Designing an antibody Fv against an archaeal PRC-barrel protein

The target is a PRC-barrel domain-containing protein from Archaea.

Target sequence: MVKRLTNLTGIEIYTEDGCRVGELEDIVIDPENGKILGILIPKPSKKFLKRTNLDTESKIMLPYAAIKSIGDIVLVKNVVLGVKS

Starting design, numbered sequentially along each chain: VH: QVQLQQSGPDVVRPGVSVKISCKGSGYTFTRYYMHWVKQSHAKSLEWIGVINPKDGETKYNQKFKGKAAITVDKSSSTAYLELARLTSEDSAIYYCASQQALEPMFYWGQGTSVTVSS VL: DIVLTQSPATLSVTPGDSVSLSCRASQTDQNILHWYQQKSHESPRLLIKYANMRASGIPSRFSGSGSGTDFTLSINSVETEDFGMYFCQQYDYDSTTFGAGTKLELK

Here is the predicted structure of the unmutated complex.
Amino acid sequence: MVKRLTNLTGIEIYTEDGCRVGELEDIVIDPENGKILGILIPKPSKKFLKRTNLDTESKIMLPYAAIKSIGDIVLVKNVVLGVKS
Amino acid sequence: QVQLQQSGPDVVRPGVSVKISCKGSGYTFTRYYMHWVKQSHAKSLEWIGVINPKDGETKYNQKFKGKAAITVDKSSSTAYLELARLTSEDSAIYYCASQQALEPMFYWGQGTSVTVSS
Amino acid sequence: DIVLTQSPATLSVTPGDSVSLSCRASQTDQNILHWYQQKSHESPRLLIKYANMRASGIPSRFSGSGSGTDFTLSINSVETEDFGMYFCQQYDYDSTTFGAGTKLELK
Repeated sequence: MVKRLTNLTGIEIYTEDGCRVGELEDIVIDPENGKILGILIPKPSKKFLKRTNLDTESKIMLPYAAIKSIGDIVLVKNVVLGVKS
Repeated sequence: QVQLQQSGPDVVRPGVSVKISCKGSGYTFTRYYMHWVKQSHAKSLEWIGVINPKDGETKYNQKFKGKAAITVDKSSSTAYLELARLTSEDSAIYYCASQQALEPMFYWGQGTSVTVSS
Repeated sequence: DIVLTQSPATLSVTPGDSVSLSCRASQTDQNILHWYQQKSHESPRLLIKYANMRASGIPSRFSGSGSGTDFTLSINSVETEDFGMYFCQQYDYDSTTFGAGTKLELK
């Protein structure tokens, strides 16, 4: 199935183990070669920020390599080992 | 400037244990996961495990369960690797490496050589 | 358990040559893969993160590509400071592993 990039805005993002990350805002592309670098999440969930020890003020980029699947939601791999809470 | 400073080299007899330290500076210690990595004489790298300094939670490579114990002292911004019941196969260089979420292991200590005399 | 197979084991080159180093993952799922350089008597240094993103301070002659199971580190116009070991690393669900490395050496 082919998906248009603009149809992905607002889609919910979850980790493989079910932690909500946030909503996809945009796709980041390297303008020099056109490769997709990642997806932008403007307001990561508080649960995700606490789990990852990230700064609560930051928009985050999930690297494209972390995306496991795109369907009704975006499913991402865990990018930090040992994170549980 | 971020720095991971490891303890000096150890030469030990078989059967004893050793405890290696890794002191972090120039960053908020509890915001970075701390990994330990073994480099054997074959120059291969093996991941030992990781600790979240915020809560002390650990995860280990199954190969090192029962061999390695990872701890932290938040007040001194120091992580520790303890290796038990040493054999000649434990002779290696041991690195600490810090990882912020969404990033790989970016900051590495200088390495600590452990030599188990036969 | 994931196995990372790096090839070749040794790559002998003259400065100015361009080279490609291979890393193949045994797992068929999408792999999170990083590349490290280790010069003699030094700690590993992050070169490429997430298959294709240069780490801070890494010269543009280094680039990464690949996805899935096949990954490549490319070095355009090798410089004398580039000799050393190159390791790939992947993250699995609850662990991480390293490849055995490729030695880049002067011909």

All structures and outcomes here are computed, so each verdict reflects a prediction about the interface rather than a laboratory measurement.

Step 1. Swapping heavy R31G and Y33Q in CDR-H1, together with light Y50H in CDR-L2, is predicted to weaken binding. Heavy R31 had a salt bridge to target D55. Heavy Y33 hydrogen-bonded to the backbone of target R51 and lay against V80 and V83, while light Y50 covered target P63 and A65. The variant cannot be placed reliably on the target. Losing a charge pair and both tyrosine rings plausibly explains this, though the effects cannot be separated. The starting sequence remains the working design.

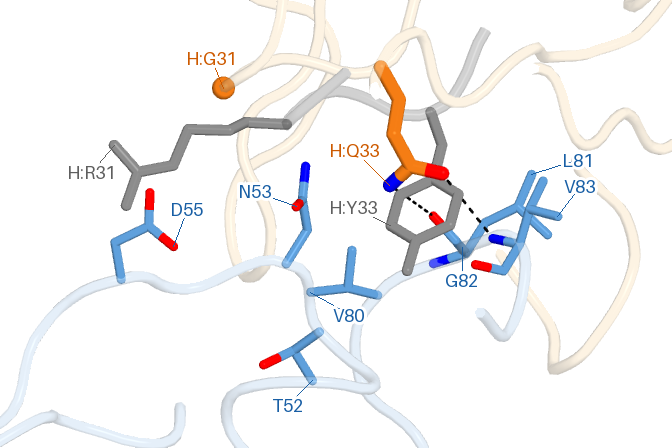
Heavy Y33Q and R31G are shown with old side chains in gray, new ones in orange, and target residues including N53, D55, V80 and V83 in blue. Throughout, dashed lines are the polar contacts of just the one model drawn; the description keeps to bonds found in a majority of the models.

Step 2. With heavy N52Y in CDR-H2, light N52I in CDR-L2 and light D92E in CDR-L3, computed binding stays about level. The tyrosine keeps the asparagine's hydrogen bond to target N53, and the isoleucine turns a glancing contact with target L37 into nonpolar packing. Light position 92 stays marginal, brushing target V79 instead of L81. As the pose shifts, heavy D55 gains a salt bridge to target K84, but heavy Y33 loses target R51 and V80, and heavy K54 leaves target N53. Gains and losses seem to cancel, and the swaps are not kept.

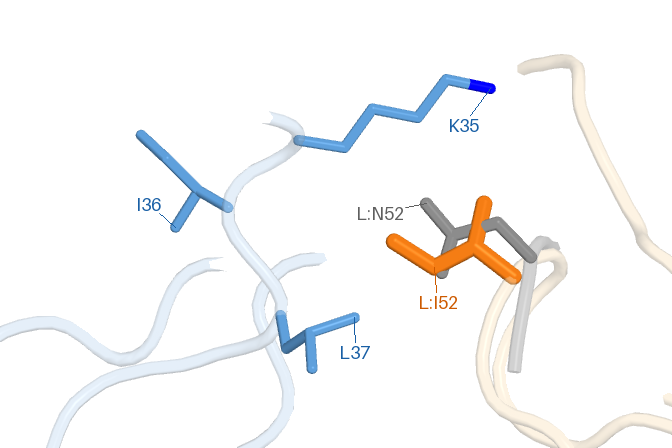
Light N52I is shown with target K35, I36 and L37.

Step 3. Heavy Q99D in CDR-H3, light Q30N in CDR-L1 and light N52L make the Fv less likely to bind, by the model. Heavy Q99 only grazed target V79, and light N52 was similarly distant from target K35 and L37. Light Q30 did more, hydrogen-bonding to the backbone of target A65 and, through its own backbone, to target K77. The shorter asparagine may fall short of A65, and aspartate may be unwelcome near a valine, but no dependable pose emerges to test either idea. The working design stands.

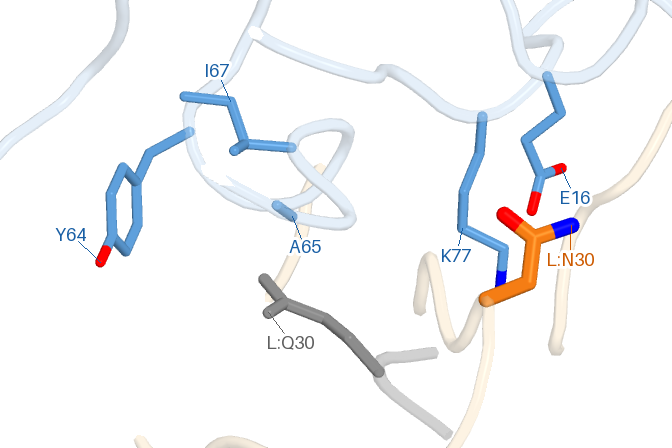
Light Q30N, laid onto the earlier design's pose, is shown with target Y64, A65, I67 and K77.

Step 4. Predicted affinity decreases sharply with heavy V50L in CDR-H2, heavy L102W in CDR-H3 and light Q27E in CDR-L1. Heavy V50 and light Q27 had only fringe contacts, with target L81 and K77 respectively. Heavy L102, however, nestled against target I60, L62 and V79, a hydrophobic patch formed by a strand and a helix. Tryptophan may be too bulky there, although the variant's position is uncertain and two other swaps accompany it. All three are dropped.

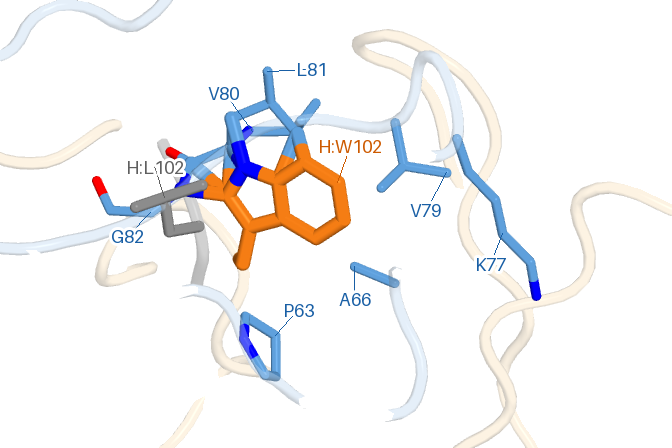
Heavy L102W is shown with target P63, V79, V80 and L81.

Step 5. Heavy L102T on its own is expected to reduce affinity greatly. Threonine is shorter than leucine and brings a hydroxyl to the nonpolar surface of target I60, L62 and V79, and the model no longer settles on a binding arrangement. Since nothing else changes, the loss belongs to this position, which appears to need enough hydrophobic bulk to fill the patch. Leucine stays.

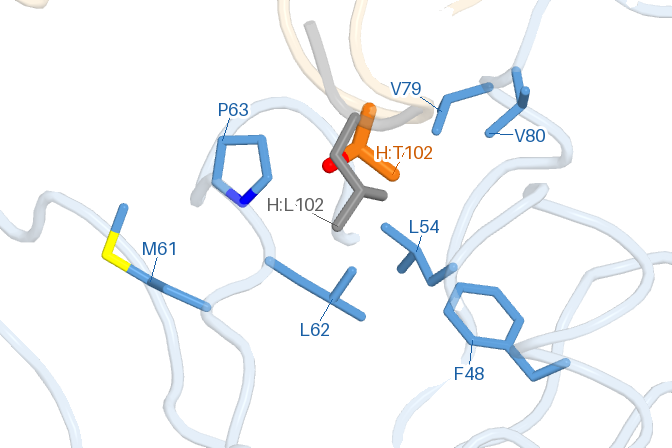
Heavy L102T is shown with target F48, L54, L62, V79 and V80.

Step 6. After the single swap light Y50M, computed binding goes down steeply. The tyrosine rested on target P63 and A65, whereas the methionine variant has no trustworthy pose. Methionine is also hydrophobic, so that property alone seems insufficient. Aromatic rings stack well on proline, and tyrosine's broad, rigid face probably offers something a flexible chain cannot. The swap is discarded.

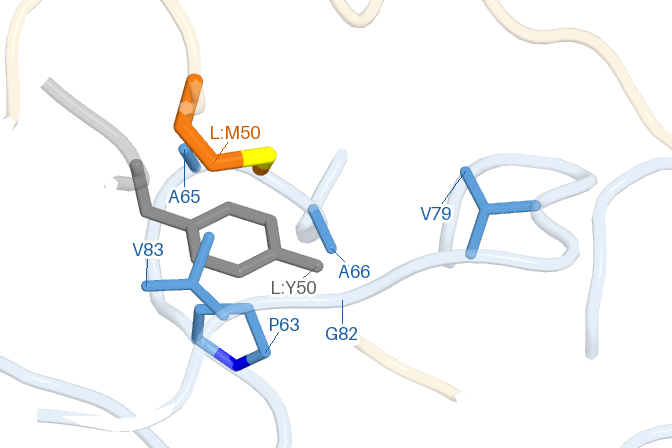
Light Y50M is shown with target P63, A65 and A66.

Step 7. The single swap heavy E57Y, in CDR-H2, is predicted to strengthen binding. The glutamate hardly reached target K84, but the tyrosine lies against both V83 and K84 in the target's C-terminal loop. Its ring likely suits the valine and the nonpolar stem of the lysine. The pose also shifts: heavy Y33 gives up target R51 and V80 for packing on G82 and a hydrogen bond to the V83 backbone, heavy L102 gains target V80, and heavy K54 leaves target N53. The benefit may come partly from this resettling. The variant becomes the working design.

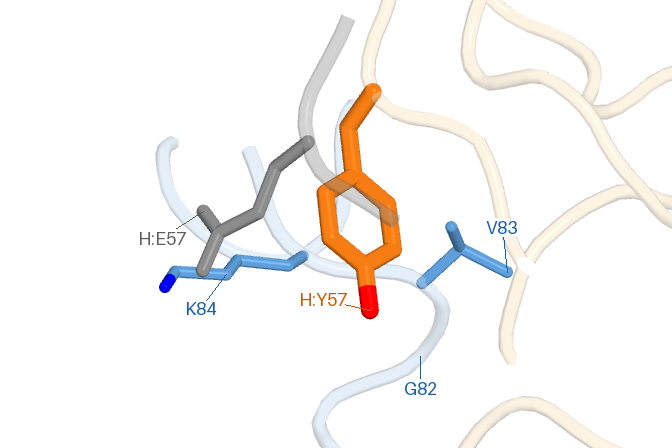
Heavy E57Y is shown with target G82, V83 and K84.

Step 8. Combining heavy N52T, heavy Y57L and light D92N leaves the Fv far less likely to bind, by the model. In the working design, heavy N52 and Y57 both press on target V83, and Y57 also covers K84, while light D92 merely skims target V79. No convincing complex forms after the swaps. Reshaping two CDR-H2 side chains that share one valine may spoil the fit, though neither is tested alone. The swaps are set aside.

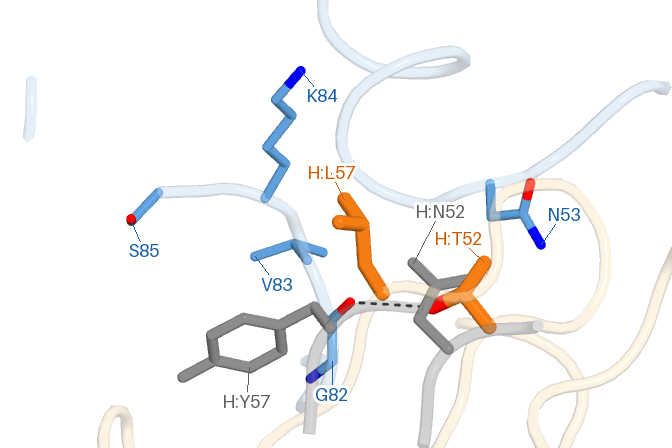
Heavy Y57L and N52T are shown with target N53, V83, K84 and S85.

Step 9. Heavy Y33F, light Y50D and light D94S, the last in CDR-L3, bring a large decrease in predicted affinity. Phenylalanine could still cover target G82 and V83, but it lacks the hydroxyl with which heavy Y33 can bond to the V83 backbone. Aspartate replaces the ring on target P63 with a small charged group, and serine shortens a side chain that touched target V83. The pose is unresolved. Given step 6, the loss of light Y50 could be enough, so the hydroxyl's value remains open. Nothing is carried forward.

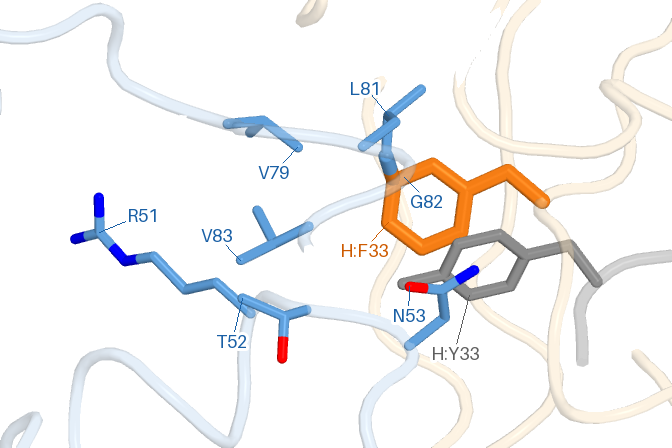
Heavy Y33F is shown with target T52, N53, G82 and V83.

Step 10. Heavy Y57E, light I32A in CDR-L1 and light D94E are together expected to reduce affinity severely. The first undoes step 7, taking the ring off target V83 and K84. The second trims a side chain that spanned target A65 and V79, and the third lengthens the acid beside target V83. The variant has no well-defined position on the target. Removing nonpolar surface from both chains is a plausible cause, and the working design is retained.

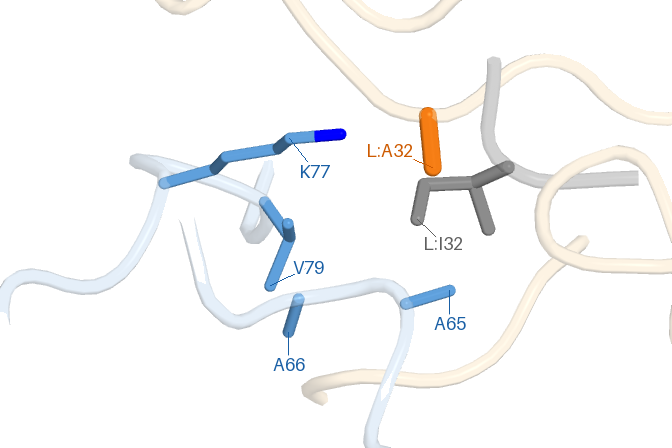
Light I32A is shown with target A65, A66, K77 and V79.

Step 11. With heavy R31K, heavy Y57I and light M53T in CDR-L2, computed binding goes down by a wide margin. Heavy R31 now only brushes target N53 and T56, and lysine preserves its charge. The other swaps put shorter, branched side chains where heavy Y57 covered target V83 and K84 and light M53 reached target L37 and M61. Lost reach at those sites seems the likelier explanation, but the model offers no firm pose. These swaps are also left behind.

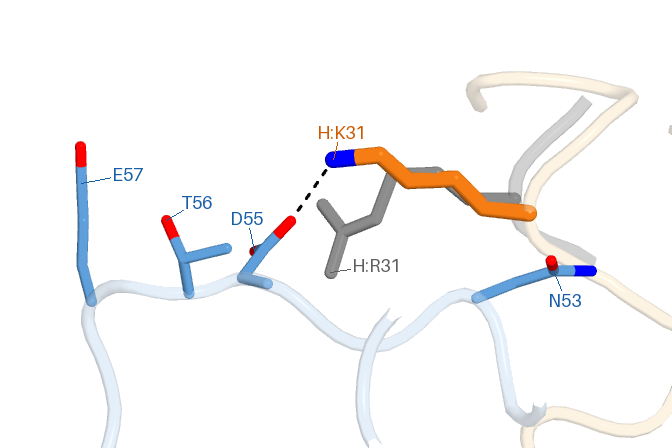
Heavy R31K is shown with target N53, D55, T56 and E57.

Step 12. Predicted affinity increases with heavy R31N, heavy Q100R in CDR-H3 and light D29E in CDR-L1. Heavy Q100 simply leaned on target L54. Arginine keeps that contact and adds hydrogen bonds to the target's N53 backbone and T56, plus a salt bridge to target E57. Its long stem and charged tip suit a loop that mixes nonpolar and acidic residues. Heavy position 31 stays peripheral, and light position 29 has no lasting contact before or after. Heavy K54 regains target N53 while losing a hydrogen bond to the target K50 backbone. Arginine is the probable contributor, though it is not isolated, and all three swaps enter the working design.

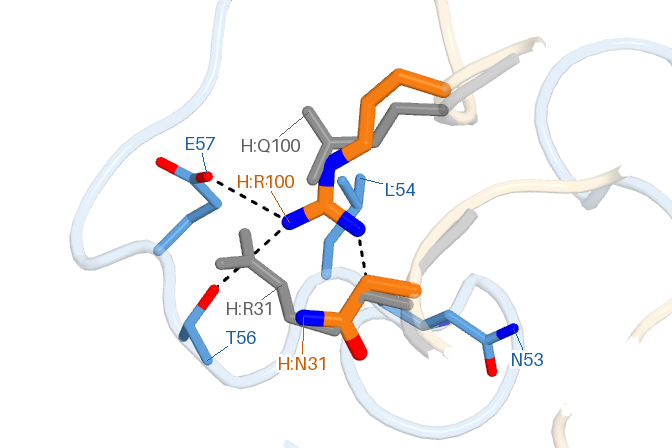
Heavy Q100R and R31N are shown with target N53, L54, T56 and E57.

Step 13. The set of heavy V50A, heavy R100P and light Y91L in CDR-L3 is predicted to weaken binding substantially. Proline, with neither charge nor a hydrogen-bond donor, keeps none of arginine's contacts with target N53, L54, T56 and E57. Alanine only just reaches target V83, where valine packed, while light L91 still meets target V79. Light I32 gains target K77, but heavy Y33 loses a bond to the target T52 backbone, heavy K54 its salt bridge to target D55, and heavy L102 its contact with target I60. Dismantling the arginine network probably accounts for much of the decline. The working design is unchanged.

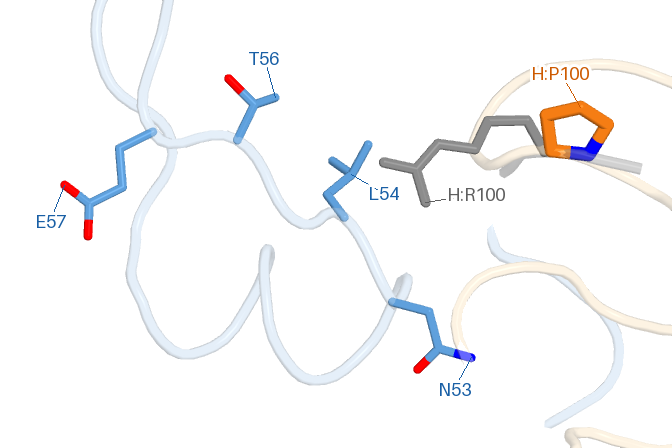
Heavy R100P is shown with target N53, L54, T56 and E57.

Step 14. Heavy Y57W, heavy L102F and light Y91L together are expected to reduce affinity. Phenylalanine keeps leucine's contacts with target L54, I60, L62 and V80 and adds F48 and T52. Tryptophan, however, holds only target K84, where tyrosine also covered V83 and S85, and light L91 scarcely meets target V79. Heavy Y33 gains packing on target N53 but loses its bonds to the T52 and V83 backbones, and heavy V50 slips off target V83. A fuller hydrophobic patch apparently does not offset a looser hold on the C-terminal loop, so the variant is passed over.

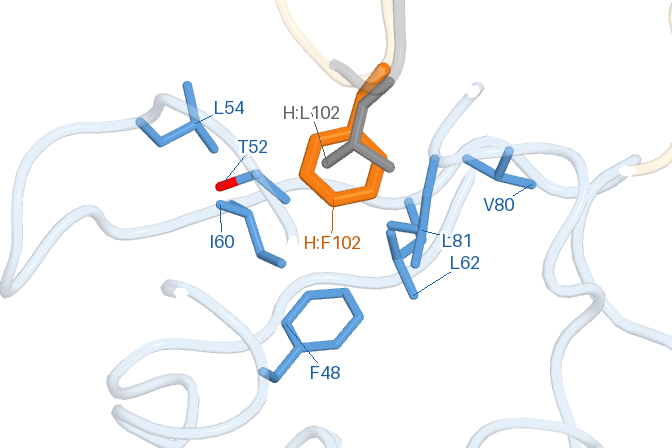
Heavy L102F is shown with target F48, T52, L54, I60, L62 and V80.

Step 15. With light I32F, N52L and D94E, computed binding goes up. Phenylalanine retains isoleucine's contacts with target A65 and V79 and extends across P63 and A66, small nonpolar residues well suited to a flat ring. Light L52 remains at the edge of target K35 and L37, light E94 loses the aspartate's contact with target V83, and light Y93 drops a hydrogen bond to target R51. The ring is therefore the likeliest source of the gain, although it is not tested alone. All three swaps are kept, including two that appeared in unfavorable combinations in steps 3 and 10.

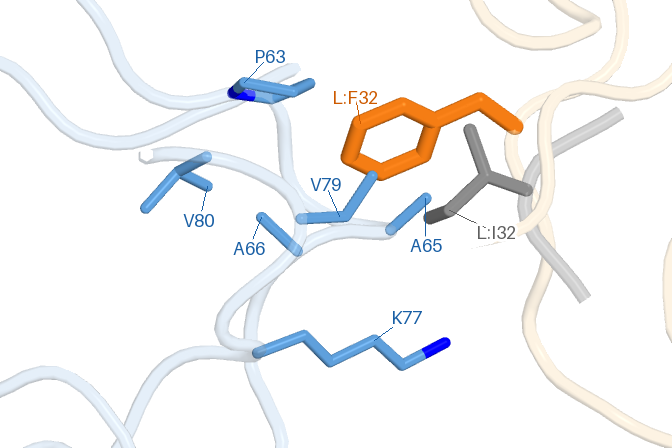
Light I32F is shown with target P63, A65, A66 and V79.

The best design overall carries heavy R31N, E57Y and Q100R with light D29E, I32F, N52L and D94E. It is predicted to bind far better than the start, with moderate confidence in the modelled interface.

Final design: VH: QVQLQQSGPDVVRPGVSVKISCKGSGYTFTNYYMHWVKQSHAKSLEWIGVINPKDGYTKYNQKFKGKAAITVDKSSSTAYLELARLTSEDSAIYYCASQRALEPMFYWGQGTSVTVSS VL: DIVLTQSPATLSVTPGDSVSLSCRASQTEQNFLHWYQQKSHESPRLLIKYALMRASGIPSRFSGSGSGTDFTLSINSVETEDFGMYFCQQYDYESTTFGAGTKLELK

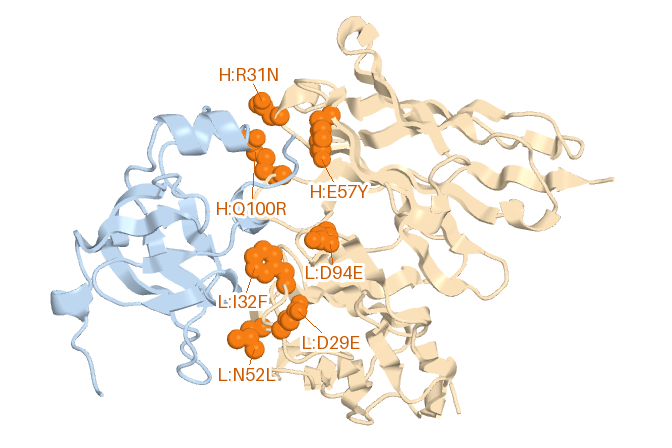
The whole final complex is shown with the target in pale blue, the binder in pale orange, and side chains that differ from the start as orange spheres.

Against this target, the predictions favor a hydrophobic center held by aromatic and polar contacts on either side. Heavy position 102 suits leucine, set against target L54, I60, L62 and V80. Light Y50 and F32 supply rings for the surface around target P63, with light F32 and Y91 both meeting target V79 and light M53 reaching target L37 and M61. Tyrosines at heavy 33 and 57, supported by heavy V50, hold the target's C-terminal loop around V83. At heavy 100, a long, positive hydrogen-bond donor complements the target loop from N53 to E57.

The clearest swaps to avoid are a small polar residue at heavy 102 and a flexible chain in place of light Y50, each of which lowers predicted affinity sharply on its own. Combined swaps also argue, less directly, against replacing heavy Y33, Y57 or R100, shrinking light 32, or adding bulk that gains contacts in one place while the hold on target V83 loosens.